User: The target is the ribonuclease VapC from a Candidatus Woesearchaeota archaeon, possibly just one domain of it, and the binder is an antibody Fv.

Target sequence: MILTLDTSILIDLEQAIPETIEKLKRLSELHHSPAHITFISYFEFYFGITGRSPKNYQKAYEFLQKFPVLQPTKRTAEILAKIKKEHEQKGQTLPLADLLIVSQVQEHNLLLVTKDKDFQIFDYIPKVIL

Starting design: VH: QVQLKESGPGLVAPSQSLSITCTVSGLSDDDYYMNWVRQPPGKGLEWLGMILDEAYPGYNSTLKSRLSISKDNSKSQIFLKMNSLQTIDDARYYCVRSNQVTGGLDYWGQGTLVTVSA VL: QAVVTQESALTTSPGETVTLTCRSSTGFDPLFFFPNWVQEKPDHLFTGLIGATSNRVPGVPARFSGSLIGDKAALTITGAQTEDEAIYFCALGYNNQTVFGGGTKLTVL

In silico complex, binder last:
């Protein structure tokens, strides 16, 4: 399965956190797969670096450019609408950013890698919570 | 079955612009990049750029200043424009579909030969 | 810009297993690099084989497989056939660029 990383993983990789790097190497080898990032994860990371000094901004920006971004499309929006309605029918109001990530994971049949345990509620997508 | 067909001018004078059209049949617009690739005579392949849907295109960084890629979904056509041609730009030019997720270059057109001569 | 290196030529026999490799001059990180494999047959007939290291393009025979071996991407043909005689290009996706290798001429005798 092809990997997709959320912002929590990107932050750890930029900071060279050894435990996360080791776990990702194992996942990449197991799946023989590189990683994408979703559109909203690109936004969240980019938003977080805009206030850095010019030197630190440039380093973080170059790091971010290593990842291909999964672009949202009309199909992404249709899947998002379906997922949002299904959760609302269960009485669940979830962050739109999380639903957008889940929509692209489902659209492209990806393996989500995250540190955010809130993704456990999405039992219908493949994921690895580190 | 996806089919890709390039249509170009054949012969271009030095310093002029190249325009090539790729016509696509059987393509879904949502999940695939359309790429341009060229092969100079007797040489290997060079990626020129890509576009997803009608969205912002991406270009080979060494050629970016001379390239323009656009797409018209209503006509199922992808366009390559290249400025300031020289004889080094002699090549067979290919339209290539790639998967957004895997990057696989799965379907290729037959290519169109472009020769730059006076 | 990365330089992508492949074997210039390999020879195999029908029924044998052969492996083609693909290396990048800037180093290879399996998390960031998207190796693709493309076959060229006579009269400029190009066909995609593999995307994202190991993902076979629909319709490609199961004898073609992609993997990582050390610091290289690899295309393995298990049980080579005479129609597999072709030129095989590696294309590496990285930093929103795609760079082709020089191609490997596979001869099947």
């Amino acid at each position: 399965m092809i990997l997709t990383l959320d912002t929590s993983i990107l932050i750890d990789l930029e900071q060279a956190i050894p435990e996360t790097i080791e776990k990702l190497k194992r996942l990449s080898e197991l799946h023989h797969s590189p990683a994408h990032i979703t559109f909203i994860s690109y936004f969240e990371f980019y938003f977080g670096i805009t206030g850095r000094s010019p030197k630190n901004y440039q380093k973080a920006y170059e790091f971010l450019q290593k990842f291909p971004v999964l672009q949202p499309t009309k199909r992404t929006a249709e899947i998002l609408a379906k997922i949002k309605k299904e959760h609302e029918q269960k009485g669940q109001t979830l962050p739109l950013a999380d639903l957008l990530i889940v929509s692209q994971v489902q659209e492209h049949n990806l393996l989500l890698v995250t540190k955010d345990k809130d993704f456990q509620i999405f039992d219908y997508i493949p994921k690895v919570i580190l | 079955q996806v089919q890709l067909k390039e249509s170009g001018p054949g012969l271009v004078a030095p310093s002029q612009s190249l325009s090539i059209t790729c016509t696509v049949s059987g393509l879904s617009d949502d999940d695939y990049y359309m790429n341009w690739v060229r092969q100079p005579p007797g040489k290997g392949l060079e990626w020129l750029g890509m576009i997803l849907d009608e969205a912002y295109p991406g270009y080979n960084s060494t050629l970016k200043s001379r390239l323009s890629i656009s797409k018209d979904n209503s006509k199922s056509q992808i366009f390559l424009k290249m400025n300031s041609l020289q004889t080094i730009d002699d090549a067979r030019y290919y339209c290539v579909r790639s998967n957004q997720v895997t990057g696989g270059l799965d379907y290729w057109g037959q290519g169109t030969l472009v020769t730059v001569s006076a | 810009q990365a330089v992508v290196t492949q074997e210039s030529a390999l020879t195999t026999s029908p029924g044998e297993t052969v492996t083609l490799t693909c290396r990048s001059s800037t180093g290879f990180d399996p998390l960031f690099f998207f190796p693709n494999w493309v076959q060229e047959k006579p009269d400029h007939l190009f066909t995609g084989l593999i995307g994202a290291t190991s993902n076979r393009v629909p319709g490609v025979p199961a004898r073609f497989s992609g993997s990582l071996i050390g610091d290289k991407a690899a295309l393995t043909i298990t049980g080579a056939q005479t129609e597999d005689e072709a030129i095989y290009f590696c294309a590496l996706g990285y930093n929103n660029q795609t760079v082709f290798g020089g191609g490997t001429k596979l001869t099947v005798l």

What is the site like?

Reply: It combines helical surface with loops, including the N-terminus and the stretches around Pro34 and Pro68. Residues prefixed H: or L: belong to the antibody's heavy or light chain, numbered sequentially along each, and unprefixed residues are the target's. All structures and outcomes here are computed, not measured.

User: What does H:G58S do?

Reply: H:Gly58, in CDR-H2, has no lasting contact with the target. The substitution is computed to be favorable, and this design becomes the incumbent, the best so far. The serine makes no steady contact either, so the interface offers no explanation, though serine may restrain a backbone that glycine leaves flexible.

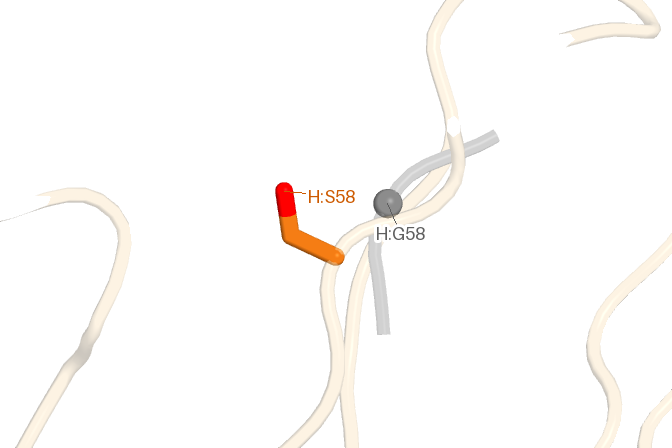
The H:G58S substitution, with no target residue near enough to draw; close-ups show the old side chain in gray, the new one in orange and target residues in blue. Dashes in these pictures mark polar contacts in a single prediction; the text goes by what most predictions agree on, which may be fewer bonds.

User: How about H:V101I?

Reply: H:Val101, in CDR-H3, rests against His108 and hydrogen-bonds to His36 through its backbone. The design underperforms in silico, so valine stays. Isoleucine keeps both interactions and also reaches Leu70. The contacts reveal no cause, but the extra carbon may be awkward to accommodate.

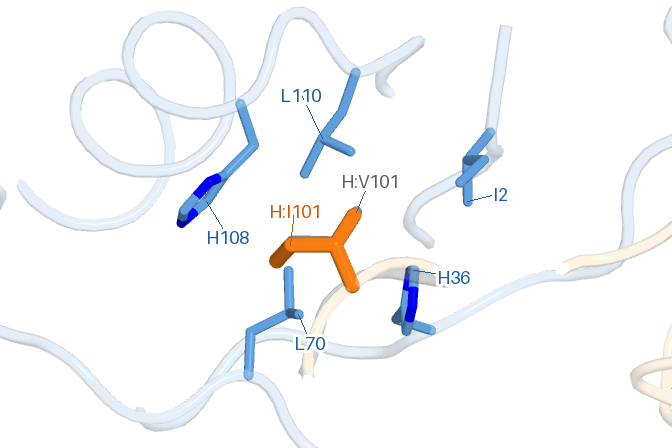
H:V101I among Ile2, His36, Leu70, His108 and Leu110.

User: And L:F34L?

Reply: L:Phe34, in CDR-L1, lies against Pro34, Ala35, His36 and Pro68. The modelled interaction gets much weaker, and the incumbent stands. Leucine retains only Pro34. Nearby, H:Val101 gains Ile2, but H:Thr102 loses it and L:Ala52 loses both Ile2 and Pro34. A flat aromatic ring probably spans these prolines and the histidine in a way leucine cannot.

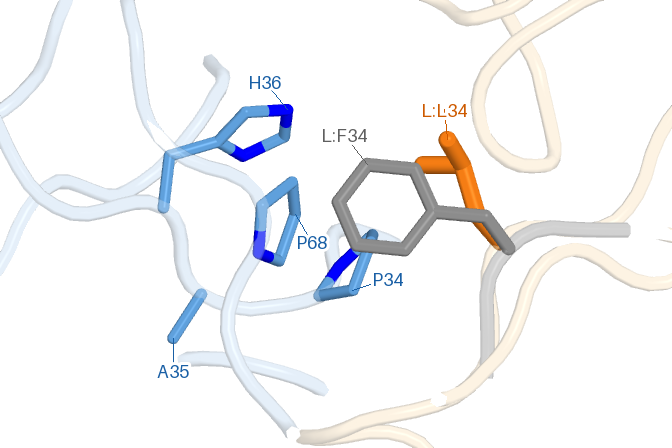
L:F34L beside Pro34, Ala35, His36 and Pro68.

User: What happens with its neighbor, L:P35A?

Reply: L:Pro35 makes no persistent target contact. This design outperforms the incumbent in silico and replaces it. Alanine also stays off the target, but the framework residue L:Leu68 now meets His32. Removing proline's backbone constraint may let the light chain settle differently.

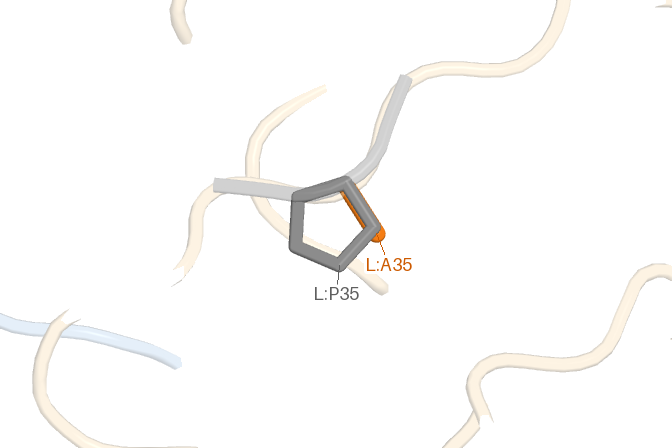
L:P35A, with no target residue within drawing range.

User: What about L:N55Y?

Reply: L:Asn55, in CDR-L2, touches Ile2. The modelled interaction is essentially unchanged, so the substitution is not kept. Tyrosine lies against Met1 and Ile2, hydrogen-bonds to their backbone, and bonds to Ser33 as well. These additions bring no evident benefit, perhaps because a chain terminus is a mobile partner.

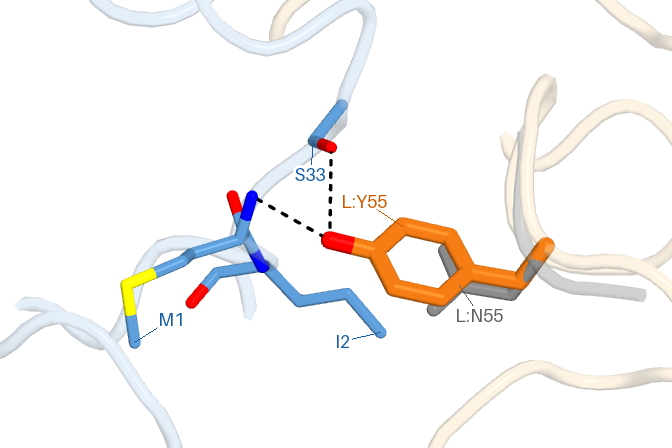
L:N55Y with Met1, Ile2 and Ser33.

User: How does H:D31Q fare?

Reply: H:Asp31, in CDR-H1, touches and hydrogen-bonds to Thr73, while sitting near the similarly negative Glu107. The substitution is computed to be neutral, and aspartate remains. Glutamine only grazes Thr73, Glu107 and His108. Relief of charge repulsion may be offset by the lost hydrogen bond, or neither may matter much.

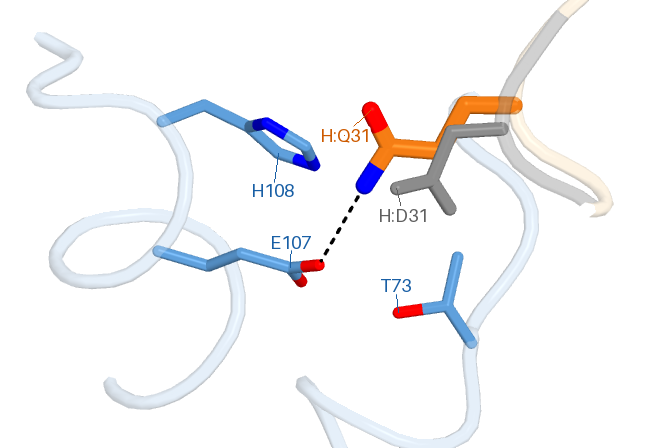
H:D31Q near Thr73, Glu107 and His108.

User: What does L:S54V change?

Reply: L:Ser54, in CDR-L2, sits against His32 and hydrogen-bonds to its backbone. The substitution is computed to be unfavorable and is dropped. Valine still touches His32, but it has no hydroxyl and the bond disappears, as does the contact between L:Thr53 and His32. The serine's bond likely helps position this loop.

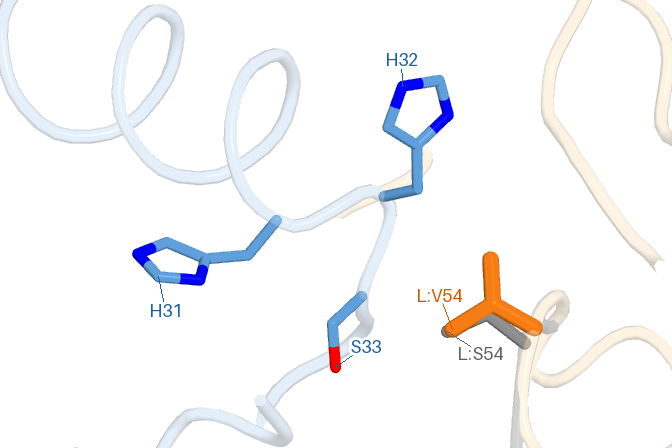
L:S54V alongside His31, His32 and Ser33.

User: Suppose H:D31S, L:F33L and L:A52F are made together?

Reply: H:Asp31 bonds to Thr73 near Glu107, L:Phe33 brushes Pro34, and L:Ala52 nestles against Ile2 and Pro34. The design underperforms by a wide margin in silico, and none of the three is kept. H:Ser31 and L:Leu33 have no steady contacts, while L:Phe52 meets Pro34 and His36. Meanwhile L:Phe34 loses Ala35 and His36, and H:Val101 loses its backbone bond to His36. The new ring may be displacing its neighbors from His36, but no single substitution can be blamed from this design.

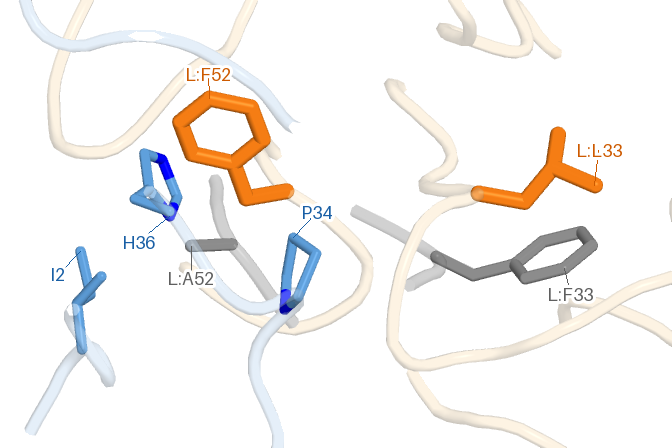
L:A52F and L:F33L, with Ile2, Pro34 and His36.

User: And L:F34I?

Reply: L:Phe34 covers Pro34, Ala35, His36 and Pro68 in the incumbent. The substitution is computed to be strongly unfavorable, so phenylalanine stays. Isoleucine holds both prolines but misses Ala35 and His36. Other contacts reshuffle, with L:Leu31 losing its packing against Ala35 and L:Ala52 losing Pro34. Together with the leucine result, this suggests that hydrophobicity is not enough and the ring's size and shape matter.

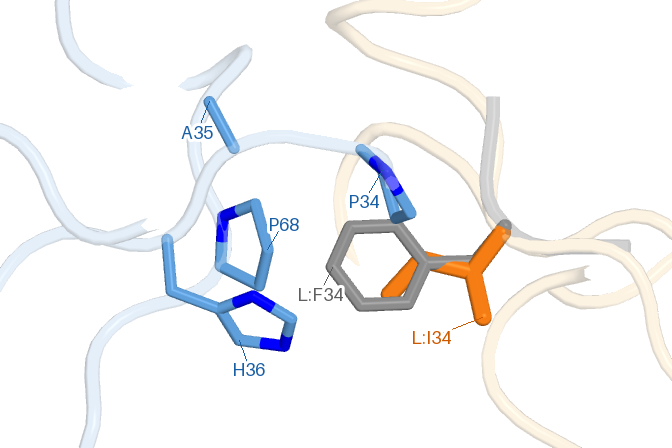
L:F34I facing Pro34, Ala35, His36 and Pro68.

User: What comes of combining L:L31F, L:F32Y and L:N55Y?

Reply: L:Leu31 touches Leu24 and Ala35, with a backbone-to-backbone hydrogen bond to Ala35. L:Phe32 leans on Lys66 and Phe67, and L:Asn55 on Ile2. The modelled interaction gets stronger, and all three enter the incumbent.

L:Phe31 keeps the Ala35 bond, reaches Leu13, Leu24 and Lys25, and adds a backbone bond to Ser28. L:Tyr32 retains Lys66 and Phe67, while L:Tyr55 lies against Met1 and Ile2 and bonds to their backbone. Elsewhere, L:Pro30 gains Lys25 and Ser28, and L:Tyr94 bonds to Lys66. Since L:N55Y alone is neutral, the CDR-L1 pair is the likelier source, perhaps through fuller coverage of the hydrophobic helical surface, but neither substitution is tested separately.

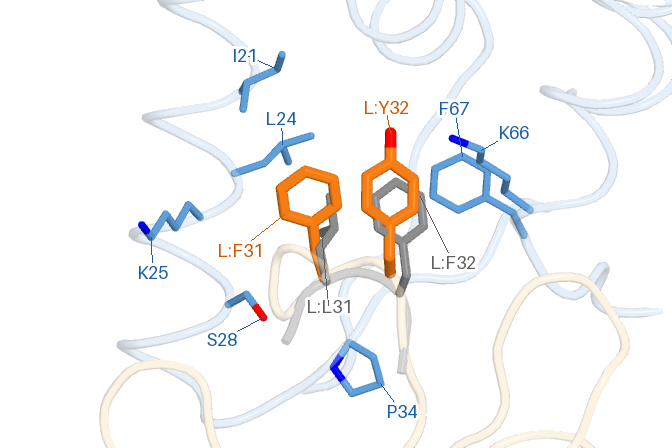
L:L31F and L:F32Y amid Ile21, Leu24, Lys25, Ser28, Pro34, Lys66 and Phe67.

User: What is the effect of L:D29Y?

Reply: L:Asp29, in CDR-L1, only skims Ile21 and Lys25. The design performs about level with the incumbent in silico and is not adopted. Tyrosine makes fuller contact with both residues, but packing at this edge apparently adds little, or is balanced by losing a negative charge near the lysine.

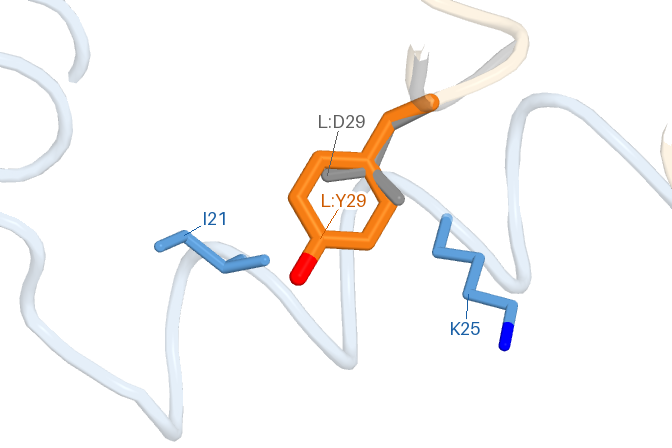
L:D29Y next to Ile21 and Lys25.

User: How about L:A52V?

Reply: L:Ala52, in CDR-L2, fits against Ile2 and Pro34. With valine the modelled interaction gets far weaker, so alanine is retained. Valine has the same partners, yet CDR-L1 shifts: L:Pro30 loses its packing on Lys25 and Ser28, and L:Phe31 trades Lys25 for Leu5, Ala35 and Phe67. The branched side chain probably acts as a wedge in a tight space, which would also fit the result for the design containing L:A52F.

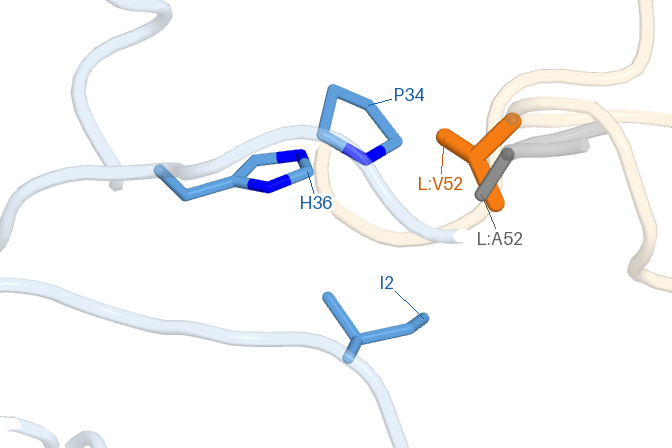
L:A52V with Ile2, Pro34 and His36.

User: And H:Y33L?

Reply: H:Tyr33, in CDR-H1, has just a glancing contact with Val69. The computed outcome is about the same, and the incumbent is unchanged. Leucine has no steady target contact, suggesting that this ring contributes little, unlike that of L:Phe34.

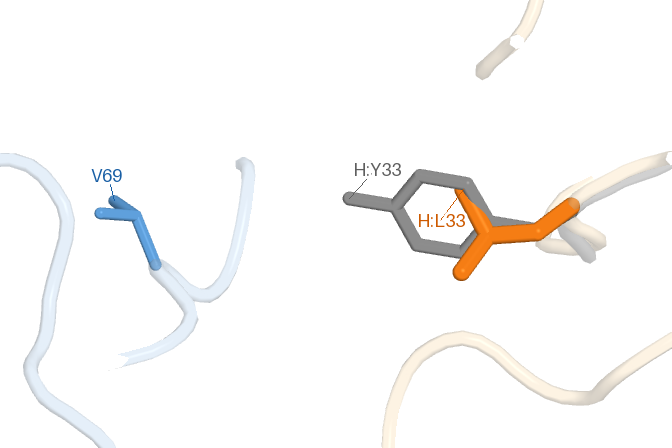
H:Y33L near Val69.

User: What does L:T53Q do?

Reply: L:Thr53, in CDR-L2, rests on His32. The design underperforms in silico, so threonine stays. Glutamine merely brushes His32, Ser33 and Pro34. L:Phe31 gains Ala35 and Phe67, while L:Pro30 loses Lys25 and Ser28, including its backbone bond to the serine. This resembles the shift with L:A52V, and suggests that compact threonine seats the light chain better than a long, flexible side chain.

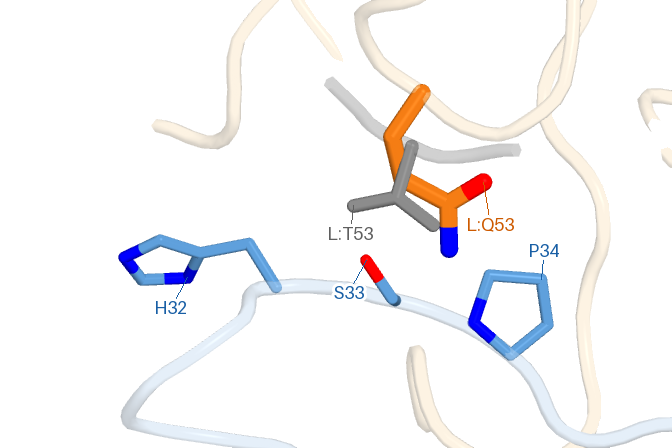
L:T53Q beside His32, Ser33 and Pro34.

User: Which design is best overall?

Reply: The incumbent carrying H:G58S, L:P35A, L:L31F, L:F32Y and L:N55Y. It far outperforms the starting design in silico, and its interface is predicted with confidence, though whether it really binds is unknown.

Final design: VH: QVQLKESGPGLVAPSQSLSITCTVSGLSDDDYYMNWVRQPPGKGLEWLGMILDEAYPSYNSTLKSRLSISKDNSKSQIFLKMNSLQTIDDARYYCVRSNQVTGGLDYWGQGTLVTVSA VL: QAVVTQESALTTSPGETVTLTCRSSTGFDPFYFFANWVQEKPDHLFTGLIGATSYRVPGVPARFSGSLIGDKAALTITGAQTEDEAIYFCALGYNNQTVFGGGTKLTVL

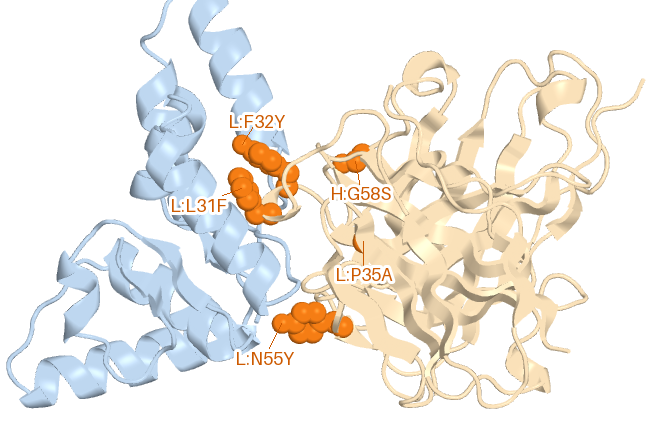
The final complex, with the target in pale blue, the binder in pale orange and side chains that differ from the start as orange spheres.

User: So what does this target want from a binder?

Reply: The predictions favor close complementarity to the loop from His32 to His36, supplied mostly by the light chain. They favor the aromatic L:Phe34 across Pro34, Ala35, His36 and Pro68, a very small L:Ala52 against Ile2 and Pro34, and compact L:Thr53 and hydrogen-bonding L:Ser54 at His32. L:Phe31 on the Leu13 and Leu24 surface, L:Tyr32 at Lys66 and Phe67, and L:Tyr55 at the N-terminus are favored as a set.

On the heavy chain, valine is preferred to isoleucine at H:101, by His36 and His108, while H:Gln100 bonds to the backbone of Gln71, although no substitution tests it. H:Ser58 and L:Ala35 are favored without steady contacts of their own.

The predictions argue against leucine or isoleucine at L:34, added bulk at L:52 or L:53, and losing the hydroxyl at L:54. Extra contacts alone are no guarantee of a stronger modelled interaction.